# Side-chain swaps in a nanobody against an Ecp2-like domain

The target is an Ecp2 effector protein-like domain-containing protein from Sordariomycetes: MFGLKTTSVALLAFFSTVSLAVPTSSDAGMISARQIDTSDWVPFEFQGKTLKVNPAALNITKSPGEVSVKVITNDCCGGSSFVGTGAPYPNVGDCAVIRDWAYTLNQYWSIWTNTPDYHGVVVYGTCVFGAGTRNTYDTYIGSSDIGDLVRDAINGHSSNGVVNCAGDMGCENQCTQSGCPFSGRSAVFWKMQHN

The starting nanobody, numbered sequentially along its chain: DVQLVESGGGLVQPGGSLRLSCAASGRTFNIKAMGWFRQAPGKEREFVVAINRFGRTEDAVSLEGRFTISRDNAKNTVYLQINSLRPEDTAVYYCASSVRFPSGSGRDPEDYDYWGQGTLVTVSS

Predicted starting complex, target first:
Amino acid sequence: MFGLKTTSVALLAFFSTVSLAVPTSSDAGMISARQIDTSDWVPFEFQGKTLKVNPAALNITKSPGEVSVKVITNDCCGGSSFVGTGAPYPNVGDCAVIRDWAYTLNQYWSIWTNTPDYHGVVVYGTCVFGAGTRNTYDTYIGSSDIGDLVRDAINGHSSNGVVNCAGDMGCENQCTQSGCPFSGRSAVFWKMQHN
Amino acid sequence: DVQLVESGGGLVQPGGSLRLSCAASGRTFNIKAMGWFRQAPGKEREFVVAINRFGRTEDAVSLEGRFTISRDNAKNTVYLQINSLRPEDTAVYYCASSVRFPSGSGRDPEDYDYWGQGTLVTVSS
């Protein structure tokens, strides 16, 4: 069971404008949540639900039909820290969709943001899984890494139906600069963020 | 847990070319890097080329770019293309794999956990 399995994407033109968080809730912080522009993101169908995936994160394989890996690459990272981040909080139910979707994949993503700022990787409903690095070369996160992180964030860092979690971990990189090891690791910073 | 099988060795004339294959089987999902080493009679095993699972390559500078590693992602197979063969290239060529994150350049045999049985390349004198 080795090699990249490419998931076919069926495009259906069902779009409605994403509503802002309900302003009548007792948590005024939720009505100020910033919406991520996902208009160029790739839709994925999963269990009758549509997730959107950042195409920049999907471009690890550059050619249609080319198998990008000789081994399974859905696990690129070691152990992670887990910390709270504060409001606004995504819903556990929406984050669970991301977790379950990630476990059906054998894929990896390249994260090179040259900043600790989080960039969205995948979104469903209120839940965004975001990641960043402090370097300018590719650093990789796999689909099982995302699944495991979201699972552990939900299990250990949720209350009252919302998730409050971020962390960092060492992930494989493509550093080719002088002095880099042949197979090295770089920090990836991740966050469960309200959409 | 990883098994490596080299093939493609044989007798070649100087100036010729040869392509070696190394097929991996078993618990290959753990492989972080694969490499080629060689051992000539009476000499120590020496590094030739390596590739990590994301496509970065390293090669021995003394081999002057005549040795190129490539990978078929679908088959868990790496290849060694040897061009402009010379009599001093006569050796047993070994495929190796690492399931660790090597701390160095990937040139040290100690970076590799599993080894094939080798395939003999003979360049006629």

All structures and binding effects here are a model's predictions, not measurements.

## CDR3 and CDR1

Q: Does F101→Y + G104→D improve predicted binding?

A: No, it worsens. In the starting template, CDR3's F101 rests against target E172 and R185, while G104 forms a backbone hydrogen bond with target F182. The variant has no reliable pose, leaving the cause open.

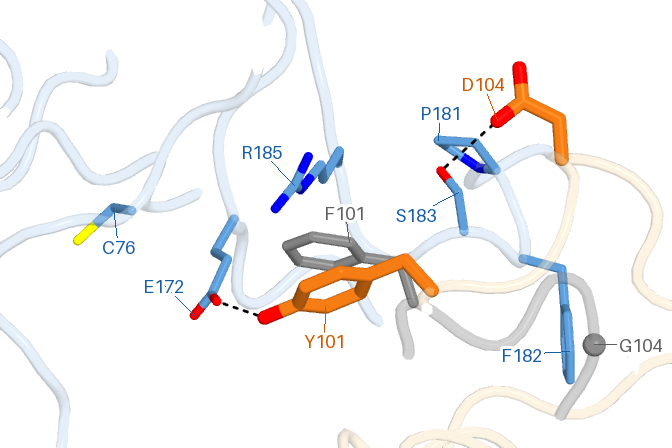
F101→Y + G104→D near target E172, F182 and R185, with old side chains gray, new ones orange and target residues blue. Only one of the repeated predictions is pictured each time, with dashes for its possible hydrogen bonds; the text counts only contacts that most of the models share.

Q: How does G26→V + G106→I look for binding?

A: Very poor; predicted binding deteriorates sharply. CDR1's G26 has no steady contact, and CDR3's G106 only grazes target F182. The model cannot place the variant with confidence; perhaps branched side chains restrict loop shapes that glycine allows.

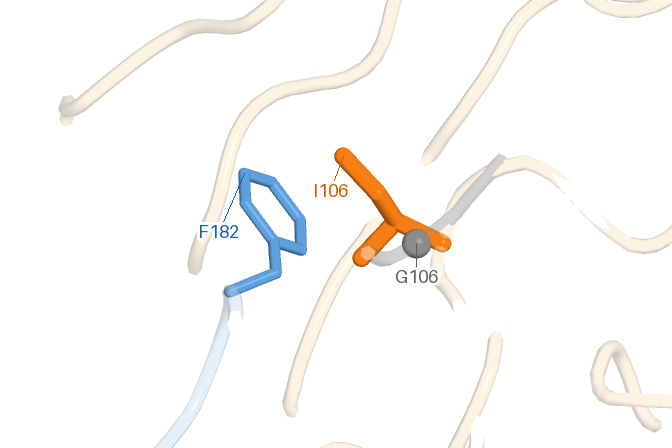
G106→I beside target F182, laid onto the template's pose.

## CDR2 and its neighbouring loops

Q: True or false: with F54→M + S105→L, predicted binding falls below the template's.

A: True, far below. CDR2's F54 nestles among target T73, Y108, Y140, E172 and Q174, while CDR3's S105 just brushes target F182. No dependable pose emerges. Flexible methionine may replace a flat ring poorly, though leucine could also be responsible.

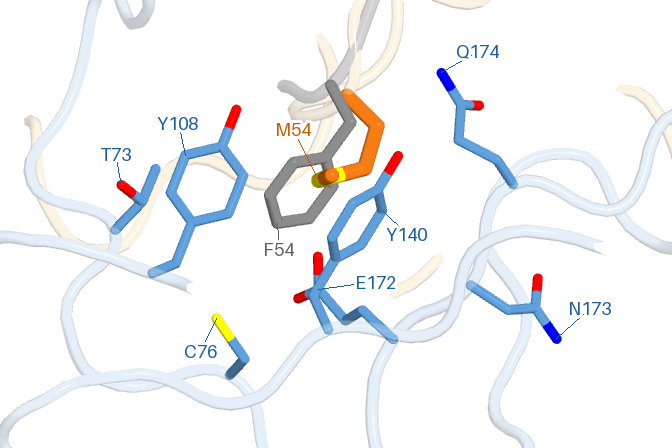
F54→M near target Y108, Y140 and E172, laid onto the template's pose.

Q: Could you say whether N52→Q + R53→I is expected to help the binder attach?

A: No, it should attach much less well. In CDR2, N52 hydrogen-bonds to target F182's backbone. R53 bonds to the backbone of target I72 and D75 and forms a salt bridge with E172. The variant's pose is uncertain, but isoleucine's side chain can supply none of those polar links.

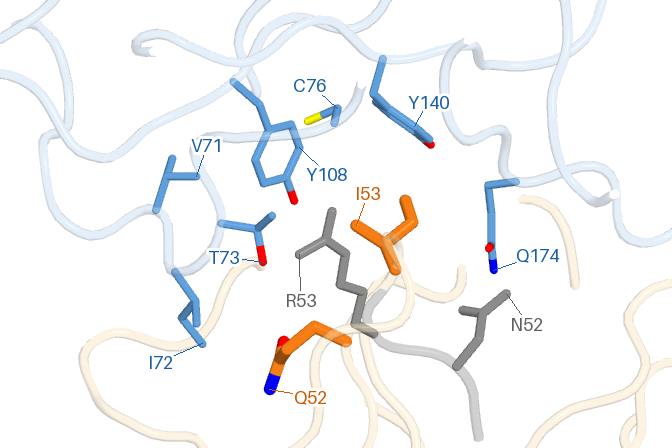
N52→Q + R53→I near target I72, T73 and Q174.

Q: Does I31→E + G104→A raise predicted binding?

A: No, it drops. CDR1's I31 has no lasting contact, and alanine could in principle keep G104's backbone bond to target F182. With no trustworthy pose, the contacts do not explain the loss.

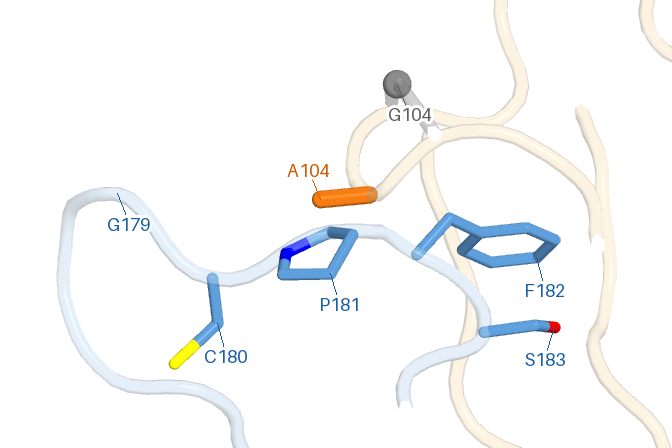
G104→A near target P181, F182 and S183, laid onto the template's pose.

Q: What is the outlook for F54→Y + F101→L + P102→R?

A: Much weaker predicted binding, with no settled pose. The swaps add a hydroxyl beside target Y108 and Y140, remove a ring from target E172 and R185, and replace a rigid CDR3 proline that skims target P181 and S183. Any of them could matter.

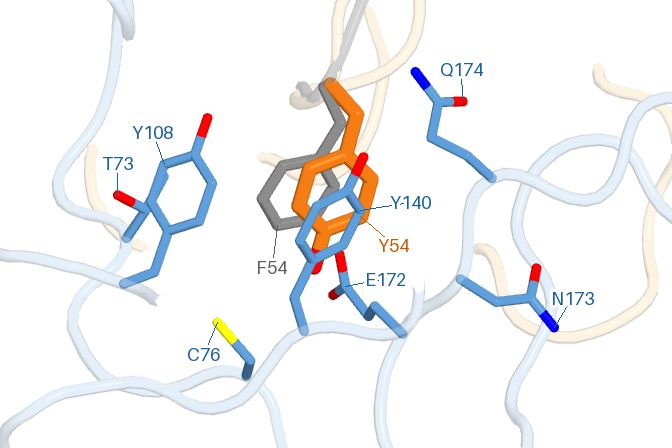
F54→Y near target Y108, Y140 and E172, laid onto the template's pose.

## Around the target's E172, Q174 and F182

Q: True or false: with N52→R + F101→Y + G104→D, predicted binding falls below the template's.

A: False; it is far better, and this variant becomes the template. R52 keeps asparagine's bond to target F182, adds a salt bridge with E172, and bonds to the backbone of N173 and G184. The binder's Y101 bonds to target C76's backbone. Its D104 retains the backbone link to target F182, leans on P181 and hydrogen-bonds to S183.

The two CDR3 swaps fared worse by themselves, so N52→R makes the difference in this setting, probably through arginine's reach and multiple hydrogen-bond donors.

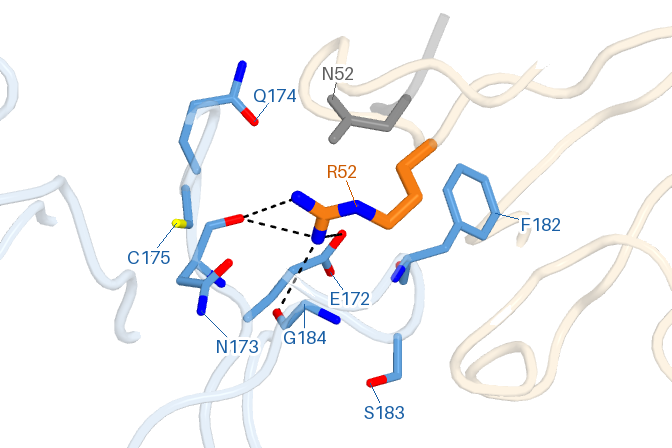
N52→R among target E172, N173, F182 and G184.

Q: Could you say whether G55→A + P109→E is expected to help the binder attach?

A: Yes, it should attach better, and both swaps join the template. Their own contacts do not explain why: CDR2's position 55 still only grazes target Q174, and CDR3's 109 has no steady partner. Elsewhere, binder R52 gains a bond to target N173, and framework V61 meets target F182. Binder R56 gives up links to target C180 and P181 and settles against Q174.

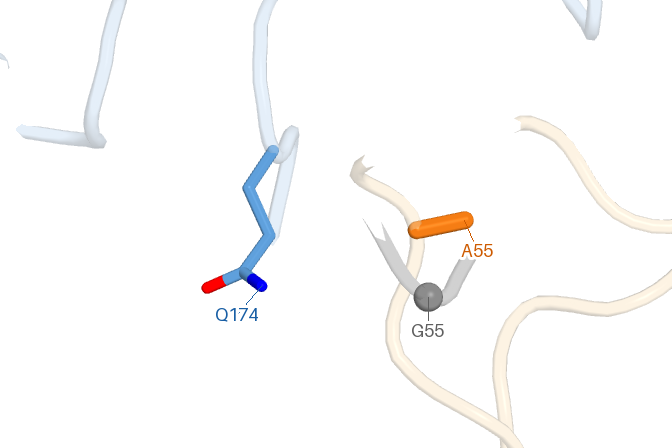
G55→A beside target Q174.

Q: Does A50→G + D59→Q improve predicted binding?

A: No, it is far worse, and the pose is unresolved. In CDR2, A50 touches target F182, while D59 scarcely reaches target C175. Losing alanine's methyl may leave a gap beside the ring, but neither swap is tested alone.

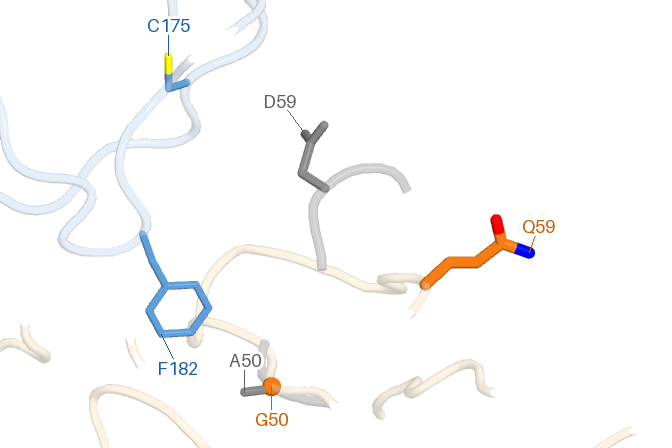
A50→G + D59→Q near target C175 and F182, laid onto the template's pose.

Q: How does S98→A + Y101→F look for binding?

A: Promising: predicted binding improves, and the template takes both. CDR3's position 98 has no steady contact either way. Restoring F101 gives up hydrogen bonds to the backbone of target C76, C77 and G78, but the ring lies against C77, G78, E172 and R185. Binder R53 and F54 also gain contact with target V71. The hydroxyl seems dispensable, though A98 may account for the gain.

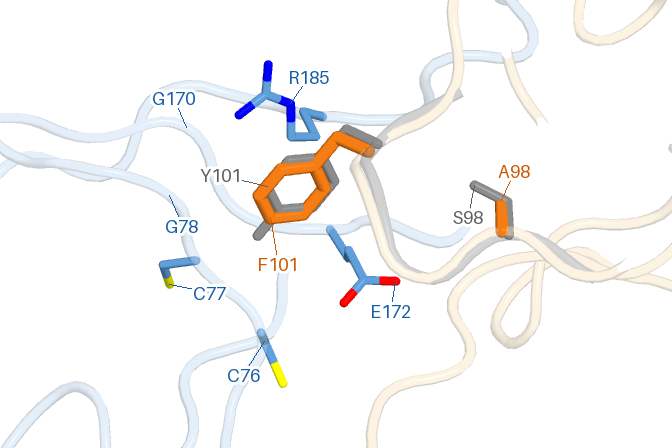
S98→A + Y101→F, with target C77, G78, E172 and R185.

## The three CDRs along the target's loops

Q: True or false: with F101→V + S103→Y + D104→Y, predicted binding falls below the template's.

A: True, by a wide margin, with no reliable pose. Valine has less surface than F101 to offer target E172 and R185. Binder S103 and D104 form backbone bonds with target S183 and F182 respectively, a close fit that two tyrosines might crowd.

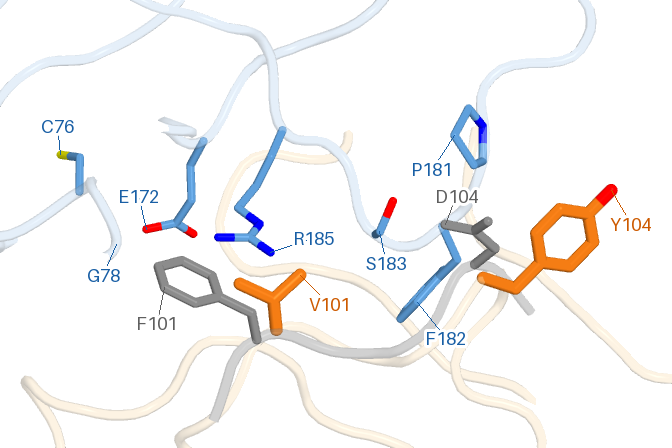
F101→V + D104→Y near target E172, F182 and R185, laid onto the template's pose.

Q: Could you say whether P102→T + Y112→H is expected to help the binder attach?

A: No, it should attach far less well. In CDR3, P102 presses against target F182, and Y112 only brushes it. The model finds no convincing pose. Proline may brace the loop, though the histidine could also contribute to the loss.

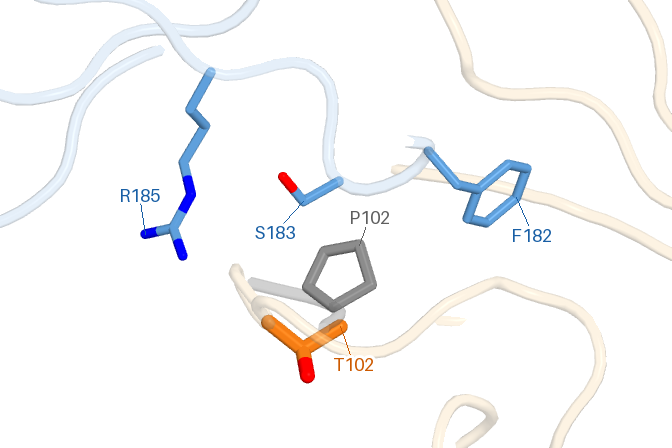
P102→T near target F182, S183 and R185.

Q: Does R52→N + F54→N + D104→G raise predicted binding?

A: No, it falls steeply, and the pose shifts. Binder N52 keeps target F182 but loses N173 and G184. Binder N54 abandons target V71, C76, Y108, Y140 and E172, bonding instead to N173 and C175. Binder G104 only skims target F182 and S183. The new hydrogen bonds apparently cannot offset the combined losses.

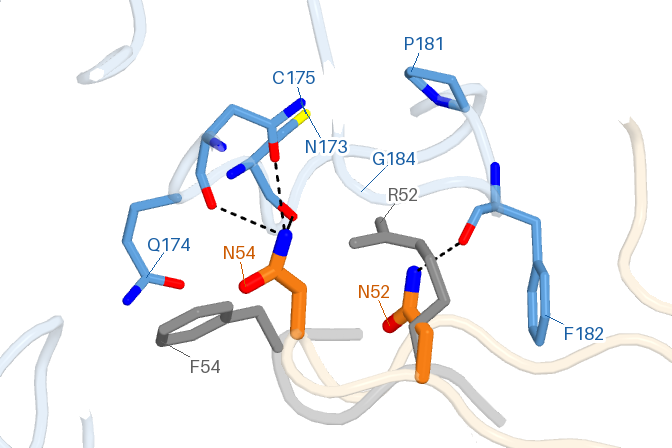
R52→N + F54→N near target N173, C175 and F182, with the template laid onto the new pose.

Q: What is the outlook for R52→G + F101→Y?

A: Much weaker predicted binding, without a dependable pose. Glycine removes the side chain that reaches target N173, F182 and G184. Since Y101 served in earlier templates alongside R52, losing arginine is the likelier cause.

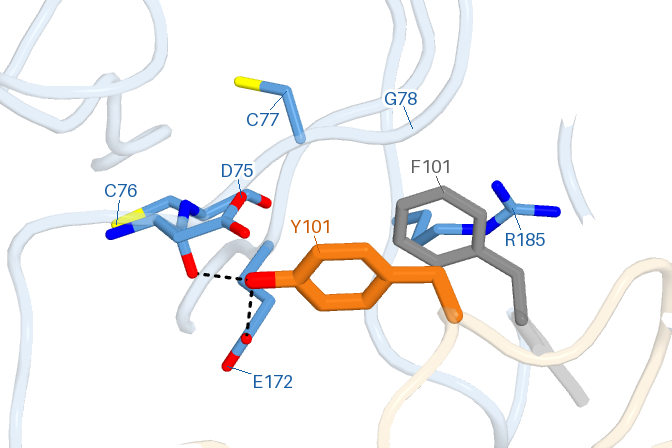
F101→Y near target C76, C77, E172 and R185.

Q: True or false: with F29→L + D104→W, predicted binding falls below the template's.

A: True, far below. CDR1's F29 spans target I72, T73, N74 and N106, whereas leucine keeps only I72. Binder W104 merely grazes target F182 and S183, losing aspartate's hydrogen bonds and its contact with P181. Both sites lose contacts, so neither can be singled out.

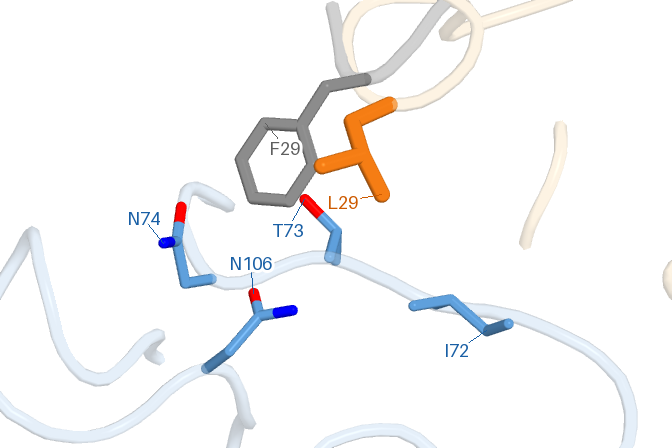
F29→L near target I72, T73, N74 and N106.

## The whole interface

The best design carries N52→R + G55→A + S98→A + G104→D + P109→E. It has a confident modelled interface and is predicted to bind far better than the start.

Its sequence: DVQLVESGGGLVQPGGSLRLSCAASGRTFNIKAMGWFRQAPGKEREFVVAIRRFARTEDAVSLEGRFTISRDNAKNTVYLQINSLRPEDTAVYYCASAVRFPSDSGRDEEDYDYWGQGTLVTVSS

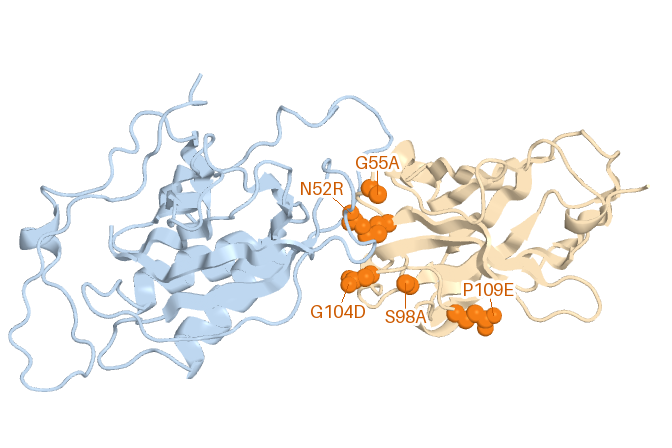
The final complex, with the target pale blue, the binder pale orange and side chains that differ from the start as orange spheres.

The predictions favor arginine at binder position 52, reaching target N173, F182 and G184. Most other preferences are inferred from combined swaps. Binder R53 supplies a salt bridge to target E172. Phenylalanines suit three binder positions: 29 against target I72–N74, 54 against Y108 and Y140, and 101 against E172 and R185, where tyrosine is also tolerated.

Target F182 appears to want compact nonpolar neighbours, supplied by binder A33, A50, V61 and P102. Beside them, short polar S103 and D104 hold the target's F182–S183 backbone. Keep A55 with E109, and A98 with F101, since their predicted gains come in pairs.

The predictions argue against shortening R52 or R53, removing the aromatic rings, replacing P102, or putting bulky side chains at binder positions 103–106.